The target is a phycobilisome protein from Cyanophyceae.

Target sequence: MANKATVADHEFEVRTQLVDIELAPLDMQAVLYQADREGRFLEQTDLLPLARLQQDLALAEALNVLREQADDIVNAARTDLLAHFPDITEPGGGLYPEARAIACWRDLWHFLRCITYGIVIGQSPYTNAHGLARLRQLYYRLEVPLDAMVAALVALKRHSLVRLSPQQAIQQAPFFDHLIEQLQEFQIATER

Starting binder: SKLTPKEKKMRIKTILKAIAAAFKIYDKKKKEAKGGEELKAVEKDFEETLAWLLENLEKVINDN

Here is the predicted structure of the unmutated complex.
Amino acid sequence: MANKATVADHEFEVRTQLVDIELAPLDMQAVLYQADREGRFLEQTDLLPLARLQQDLALAEALNVLREQADDIVNAARTDLLAHFPDITEPGGGLYPEARAIACWRDLWHFLRCITYGIVIGQSPYTNAHGLARLRQLYYRLEVPLDAMVAALVALKRHSLVRLSPQQAIQQAPFFDHLIEQLQEFQIATER
Amino acid sequence: SKLTPKEKKMRIKTILKAIAAAFKIYDKKKKEAKGGEELKAVEKDFEETLAWLLENLEKVINDN
């Protein structure tokens, strides 16, 4: 039985309030709030002021790569997930019907977007406790398969980091690990 | 430290993309400026950003 919340509602919750933007450099907060309201990645024009503040283009280029390749990264993570859970999108599976699977892939895309905001913030934890709590309750009510979503985030990390320079991959890995850890905490709370 | 030819080419492309972004920011902020003081700040920020990017480009070109 579906609760009053739908897959579409689930996407909006992930999109809009997962990151604690007040942790960001003051000069970046306005652009992050705007991007978060729009549900979009930061663009090169959003990132150039950050690059200038840091006197370094490397971080901005890494974030541009993740933005430009976000769809490819999510598609690769989806392929890995379906190889590990081949029945998950079939009748009786946790990502059936097709609308649930589509929402999962959009969640991964938004998780990547939120991770890029965390990278701009430059410290971990970067997630909003209220937003995480709302997501946990929504995932519980919708019976989202948490073991699969954790595996999908791990695949998202792997496919994201291989597209970065070795130095950037090392520096940015903890931001992926933070979100993976938060979803793992959903499992512990659910299982008791 | 010295860059390989491939690394040099990639850094030049990154800097050129950043220069293009600087012009986009300038065009947008100039249109949004609400007076002479704000316009002066926009001009100054653009000039400083461009100078920084050109300095970086020169360093990459001259890396041997």
């Amino acid at each position: 039985m579906a609760n009053k919340a739908t897959v579409a509602d689930h996407e909006f919750e992930v999109r809009t309030q997962l990151v604690d933007i007040e942790l960001a450099p003051l000069d970046m907060q306005a652009v992050l709030y705007q991007a978060d309201r729009e549900g979009r990645f930061l663009e090169q024009t959003d990132l150039l002021p950050l690059a200038r503040l840091q006197q370094d283009l490397a971080l901005a280029e890494a974030l541009n790569v993740l933005r430009e390749q976000a769809d490819d990264i999510v598609n690769a993570a989806r392929t890995d997930l379906l190889a590990h859970f081949p029945d998950i999108t079939e009748p009786g599976g946790g990502l059936y019907p097709e609308a649930r699977a589509i929402a999962c892939w959009r969640d991964l895309w938004h998780f990547l977007r939120c991770i890029t905001y965390g990278i701009v913030i430059g410290q971990s934890p970067y997630t909003n406790a209220h937003g995480l709590a709302r997501l946990r309750q929504l995932y519980y009510r919708l019976e989202v398969p948490l073991d699969a979503m954790v595996a999908a985030l791990v695949a998202l990390k792997r496919h994201s980091l291989v597209r970065l320079s070795p130095q950037q991959a090392i520096q940015q890995a903890p931001f992926f690990d933070h979100l993976i850890e938060q979803l793992q905490e959903f499992q512990i709370a659910t299982e008791r | 430290s010295k860059l390989t030819p491939k690394e040099k080419k990639m850094r030049i492309k990154t800097i050129l993309k950043a220069i293009a972004a600087a012009f986009k920011i300038y065009d947008k902020k100039k249109k949004e400026a609400k007076g002479g003081e704000e316009l002066k700040a926009v001009e100054k920020d653009f000039e400083e950003t461009l100078a920084w990017l050109l300095e970086n480009l020169e360093k990459v070109i001259n890396d041997n």

Nothing here is measured in a lab: the structures are predicted, and each outcome reflects how a model scores the interface.

## Mutant 1

Problem: How does the starting binder respond to M to R at position 10 and E to D at position 48?

Solution: The mutant ranks far lower, leaving the starting binder as the incumbent. Binder M10 has no stable contact, while E48 forms a salt bridge with target R52. The mutant cannot be placed reliably, so the cause is unclear.

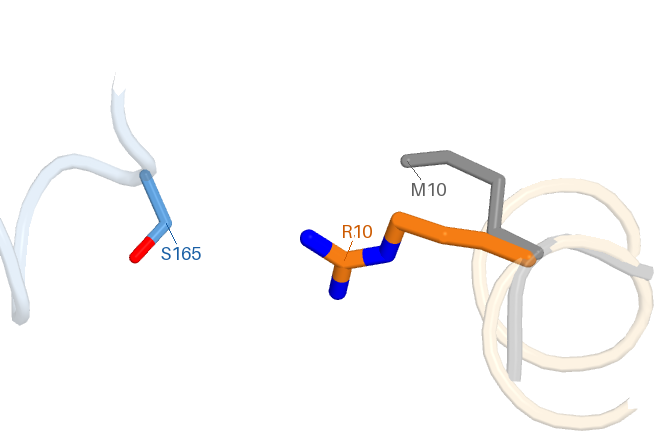
M to R at position 10, overlaid on the incumbent's pose near target S165, with the old side chain gray, the new orange and the target blue. These views use one predicted model apiece and draw its polar contacts as dashes; the text goes by what most predictions agree on, which may be fewer bonds.

## Mutant 2

Problem: What follows from I to F at position 15 and T to E at position 49?

Solution: This pair is computed to be strongly unfavorable. Binder I15 grazes target L57, and T49 meets target L48 and hydrogen-bonds to target R52. No dependable arrangement emerges, perhaps because the larger replacements fit poorly.

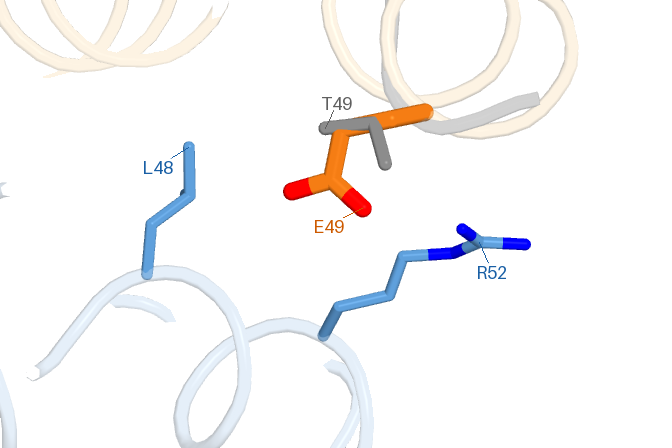
T to E at position 49, overlaid on the incumbent's pose beside target L48 and R52.

## Mutant 3

Problem: What about A to N at position 18 with T to G at position 49?

Solution: The mutant is far inferior by the score, and its placement is uncertain. Binder A18 lightly touches target Q44, L48 and L57. Polar asparagine may suit those leucines poorly, and glycine may loosen the binder's second helix.

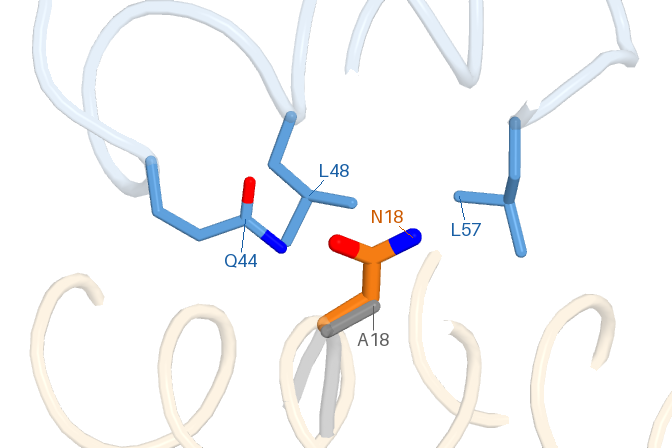
A to N at position 18, overlaid on the incumbent's pose near target Q44, L48 and L57.

## Mutant 4

Problem: How do A to L at position 21 and D to E at position 45 fare?

Solution: The mutant ranks lower. Binder residue 21 keeps target Q44 but trades target T45 for L48. Binder residue 45 shifts to target P49, abandoning its salt bridge to target R52, which binder T49 also releases. Losing that arginine may explain the drop.

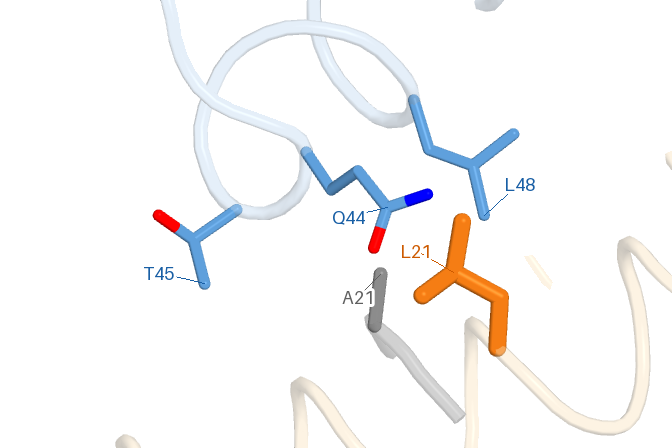
A to L at position 21, with target Q44, T45 and L48.

## Mutant 5

Problem: What comes of A to F at position 18, E to K at position 47 and E to D at position 48?

Solution: Far superior by the score, this mutant becomes the incumbent. From the first helix, binder F18 nestles against target Q44, L47, L48, L57 and A60, a largely hydrophobic patch that alanine hardly reaches. Filling it probably drives the gain, since binder K47 makes no lasting contact and D48 loses the salt bridge to target R52, but no mutation is tested alone.

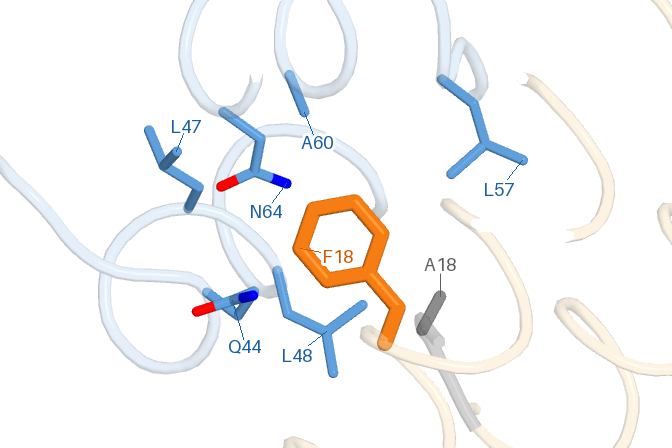
A to F at position 18, among target Q44, L47, L48, L57 and A60.

## Mutant 6

Problem: Where do T to G at position 49 and W to H at position 52 lead?

Solution: The mutant ranks far lower and has no trustworthy pose. The incumbent's W52 spreads across target A51, R52, Q55, D56 and L57, hydrogen-bonding to Q55. Histidine probably covers less of this surface, while glycine removes the side chain facing target L48 and R52.

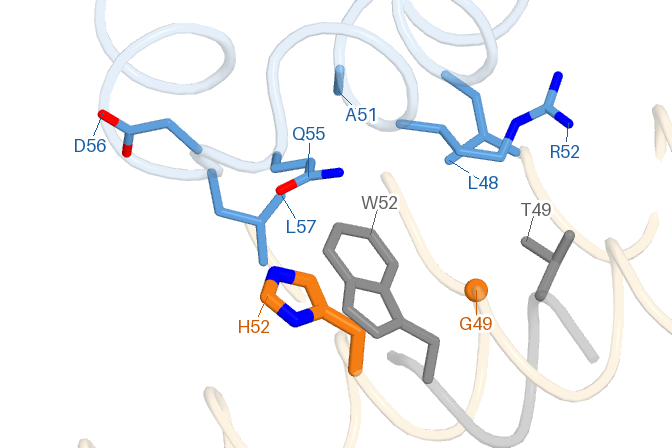
W to H at position 52 and T to G at position 49, near target L48, R52 and Q55.

## Mutant 7

Problem: What happens with I to W at position 25, T to H at position 49 and W to T at position 52?

Solution: The combination is computed to be strongly unfavorable. Binder W25 keeps target L48 but loses target T45, and binder H49 lacks threonine's hydrogen bond to target R52. Binder T52 merely brushes target Q54, so losing tryptophan's broad coverage likely contributes.

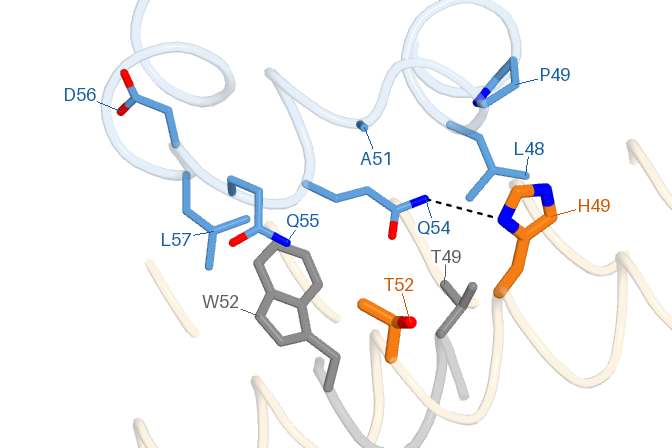
W to T at position 52 and T to H at position 49, near target L48, P49 and Q54.

## Mutant 8

Problem: What is the effect of R to A at position 11, A to L at position 21 and D to M at position 45?

Solution: By the score, the mutant is far inferior, with no reliable placement. The incumbent's R11 and D45 form salt bridges with target E61 and R52, respectively. Neutral replacements cannot do this, and leucine may crowd the spot beside target Q44 and T45.

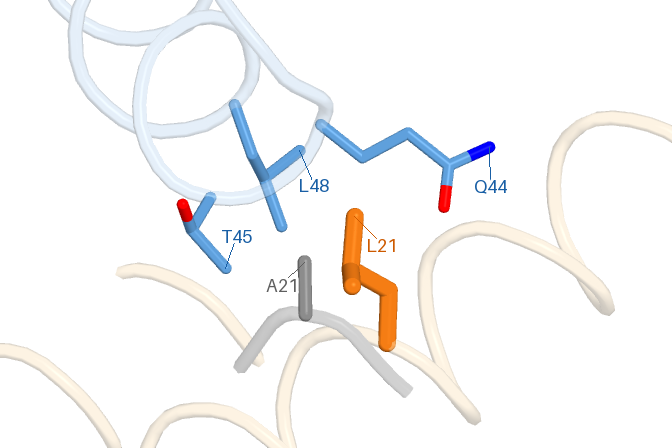
A to L at position 21, beside target Q44, T45 and L48.

## Mutant 9

Problem: How do M to R at position 10, K to D at position 17 and N to Q at position 56 perform?

Solution: This mutant ranks higher and becomes the incumbent. Binder R10 keeps methionine's contact with target E61, reaches target V65 and hydrogen-bonds to the backbone of target R163. Binder D17 hydrogen-bonds to target Q44 but sits near like-charged target E68, whose salt bridge passes from binder K17 to K13. Binder residue 56 still touches target L57. The added hydrogen bonds plausibly outweigh the repulsion.

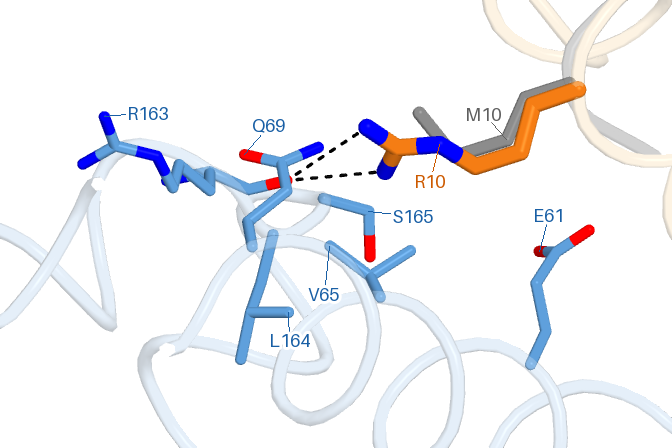
M to R at position 10, with target E61, V65 and R163.

## Mutant 10

Problem: What do R to K at position 10 and R to S at position 11 bring?

Solution: They are computed to be unfavorable. Binder K10 only skims target E61, losing arginine's reach to target V65 and R163. Binder S11 gives up target L57 and the salt bridge to target E61. At least one of the arginines appears useful.

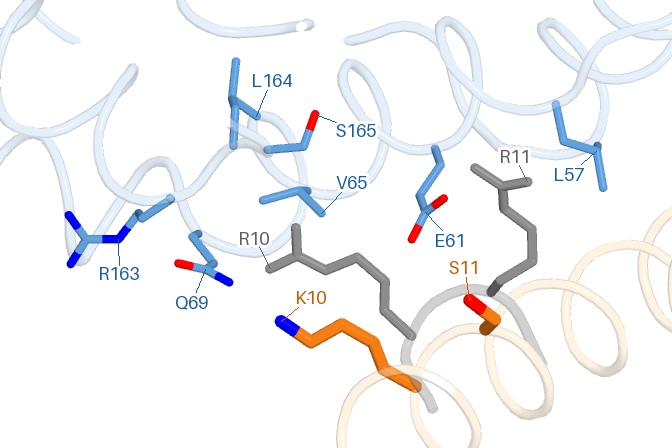
R to K at position 10 and R to S at position 11, near target L57, E61 and R163.

## Mutant 11

Problem: How does D to E at position 17 combine with T to K at position 49?

Solution: The result ranks far lower. Binder E17 retains aspartate's contacts, but binder K49 loses target R52, as does binder D45. Contacts with target E61 also thin out. Lysine's length and positive charge may disturb the target arginine.

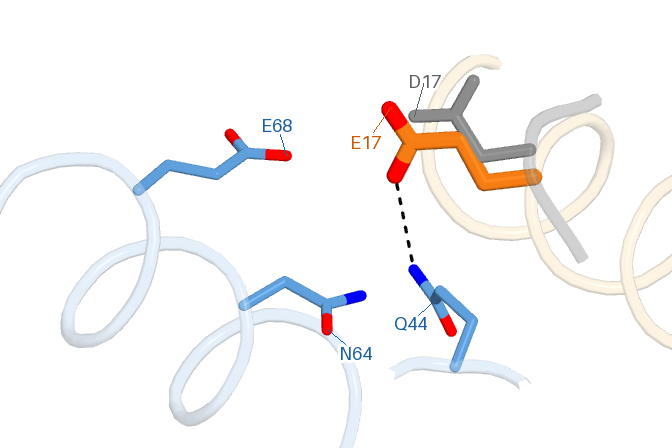
D to E at position 17, with target Q44, N64 and E68.

## Mutant 12

Problem: What results from F to L at position 18 and I to E at position 25?

Solution: The mutant is far inferior by the score. Of phenylalanine's partners, binder L18 retains only target L48, and binder E25 scarcely reaches target T45, where isoleucine rests. Reduced hydrophobic packing is the likely cost.

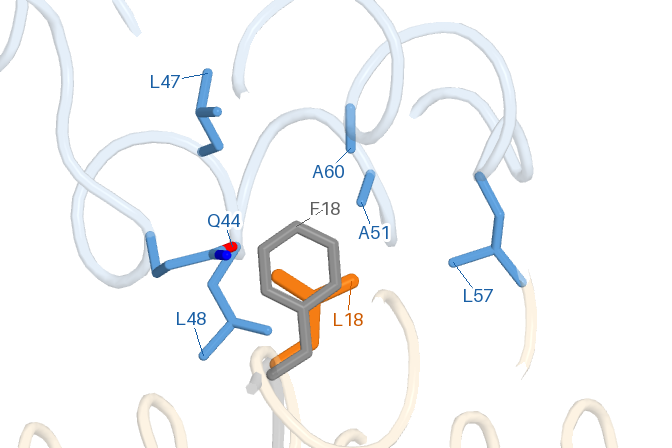
F to L at position 18, among target L47, L48, L57 and A60.

## Mutant 13

Problem: What about R to E at position 10, K to L at position 13 and A to P at position 21?

Solution: These mutations are computed to be strongly unfavorable, and no credible pose emerges. Binder E10 may repel target E61, binder L13 cannot form lysine's salt bridge to target E68, and proline may kink the first helix.

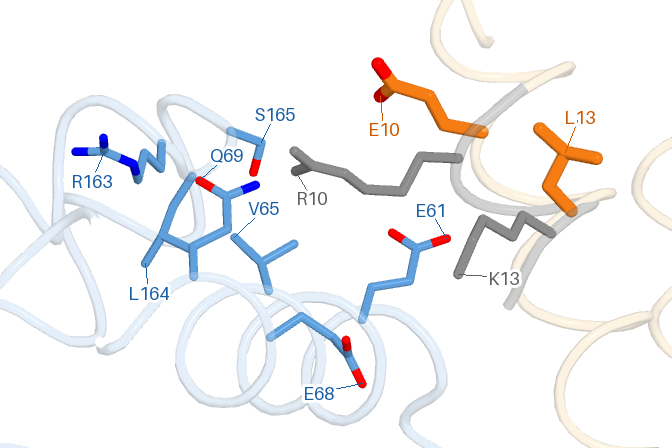
R to E at position 10 and K to L at position 13, near target E61, E68 and R163.

## Mutant 14

Problem: Where do K to Y at position 13 and L to T at position 53 leave the design?

Solution: It ranks about level, so the incumbent stays. Binder Y13 loses the salt bridge to target E68, and binder T53 nearly leaves target L48. New packing by binder R11, I25 and W52 may compensate.

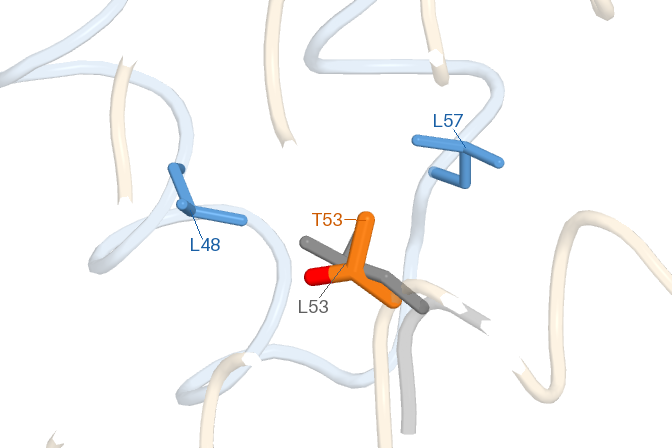
L to T at position 53, with target L48 and L57.

## Mutant 15

Problem: How does D to E at position 17 combine with T to A at position 49?

Solution: The mutant is superior by the score and becomes the incumbent. Binder E17 hydrogen-bonds to target N64 as well as Q44, while binder A49 stays against target R52 without threonine's hydrogen bond. Mutant 11 differs only at position 49, so alanine is clearly preferred to lysine there. The gain over the incumbent could come from either mutation.

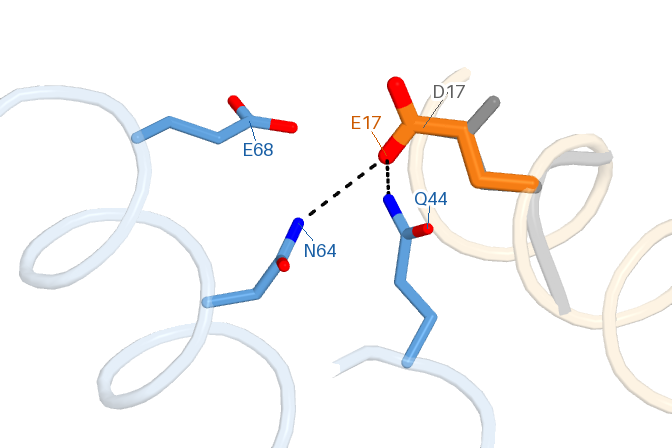
D to E at position 17, beside target Q44, N64 and E68.

## Mutant 16

Problem: What follows from E to R at position 7, F to Y at position 18 and D to K at position 48?

Solution: The mutant ranks far lower. Binder R7 settles against target S165, and binder Y18 gains a hydrogen bond to target N64 but loses target L57. Binder K48 loses aspartate's faint contact with target R52. These small shifts do not readily explain so large a drop.

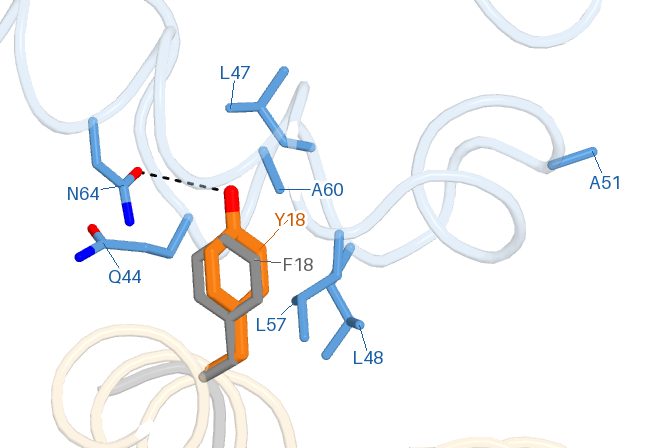
F to Y at position 18, with target L48, L57 and N64.

## The final design

Mutant 15 is the best overall, ranking far higher than the start with a confidently predicted interface. It carries the mutations of mutants 5, 9 and 15, ending with R10, E17, F18, K47, D48, A49 and Q56.

Final binder: SKLTPKEKKRRIKTILEFIAAAFKIYDKKKKEAKGGEELKAVEKDFKDALAWLLEQLEKVINDN

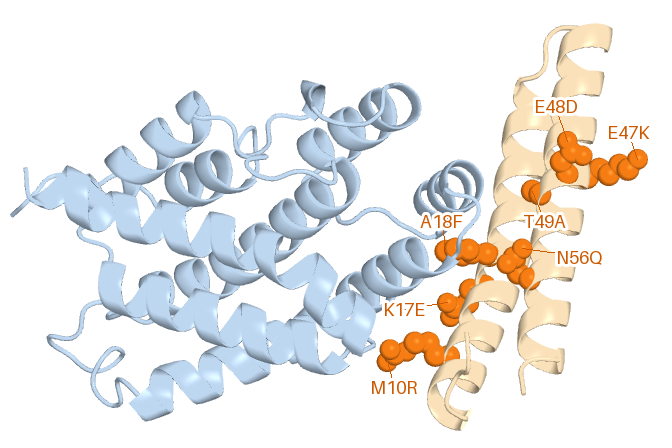
The final complex, with the target pale blue, the binder pale orange and side chains that differ from the start as orange spheres.

The predictions favor two aromatic anchors: binder F18 in the patch around target L47, L48, L57 and A60, and binder W52 across target A51, R52 and Q55 to L57. Around them, they favor binder arginines at positions 10 and 11 near target E61, a hydrogen-bonding glutamate at 17 facing target Q44 and N64, and aspartate at 45 paired with target R52. Alanine suits binder positions 21 and 49, and isoleucine suits 25.

Because the mutations come in groups, the cautions are inferences: avoid shrinking either anchor, adding polarity at position 18, placing leucine or proline at 21, or putting glycine or a large or charged side chain at 49.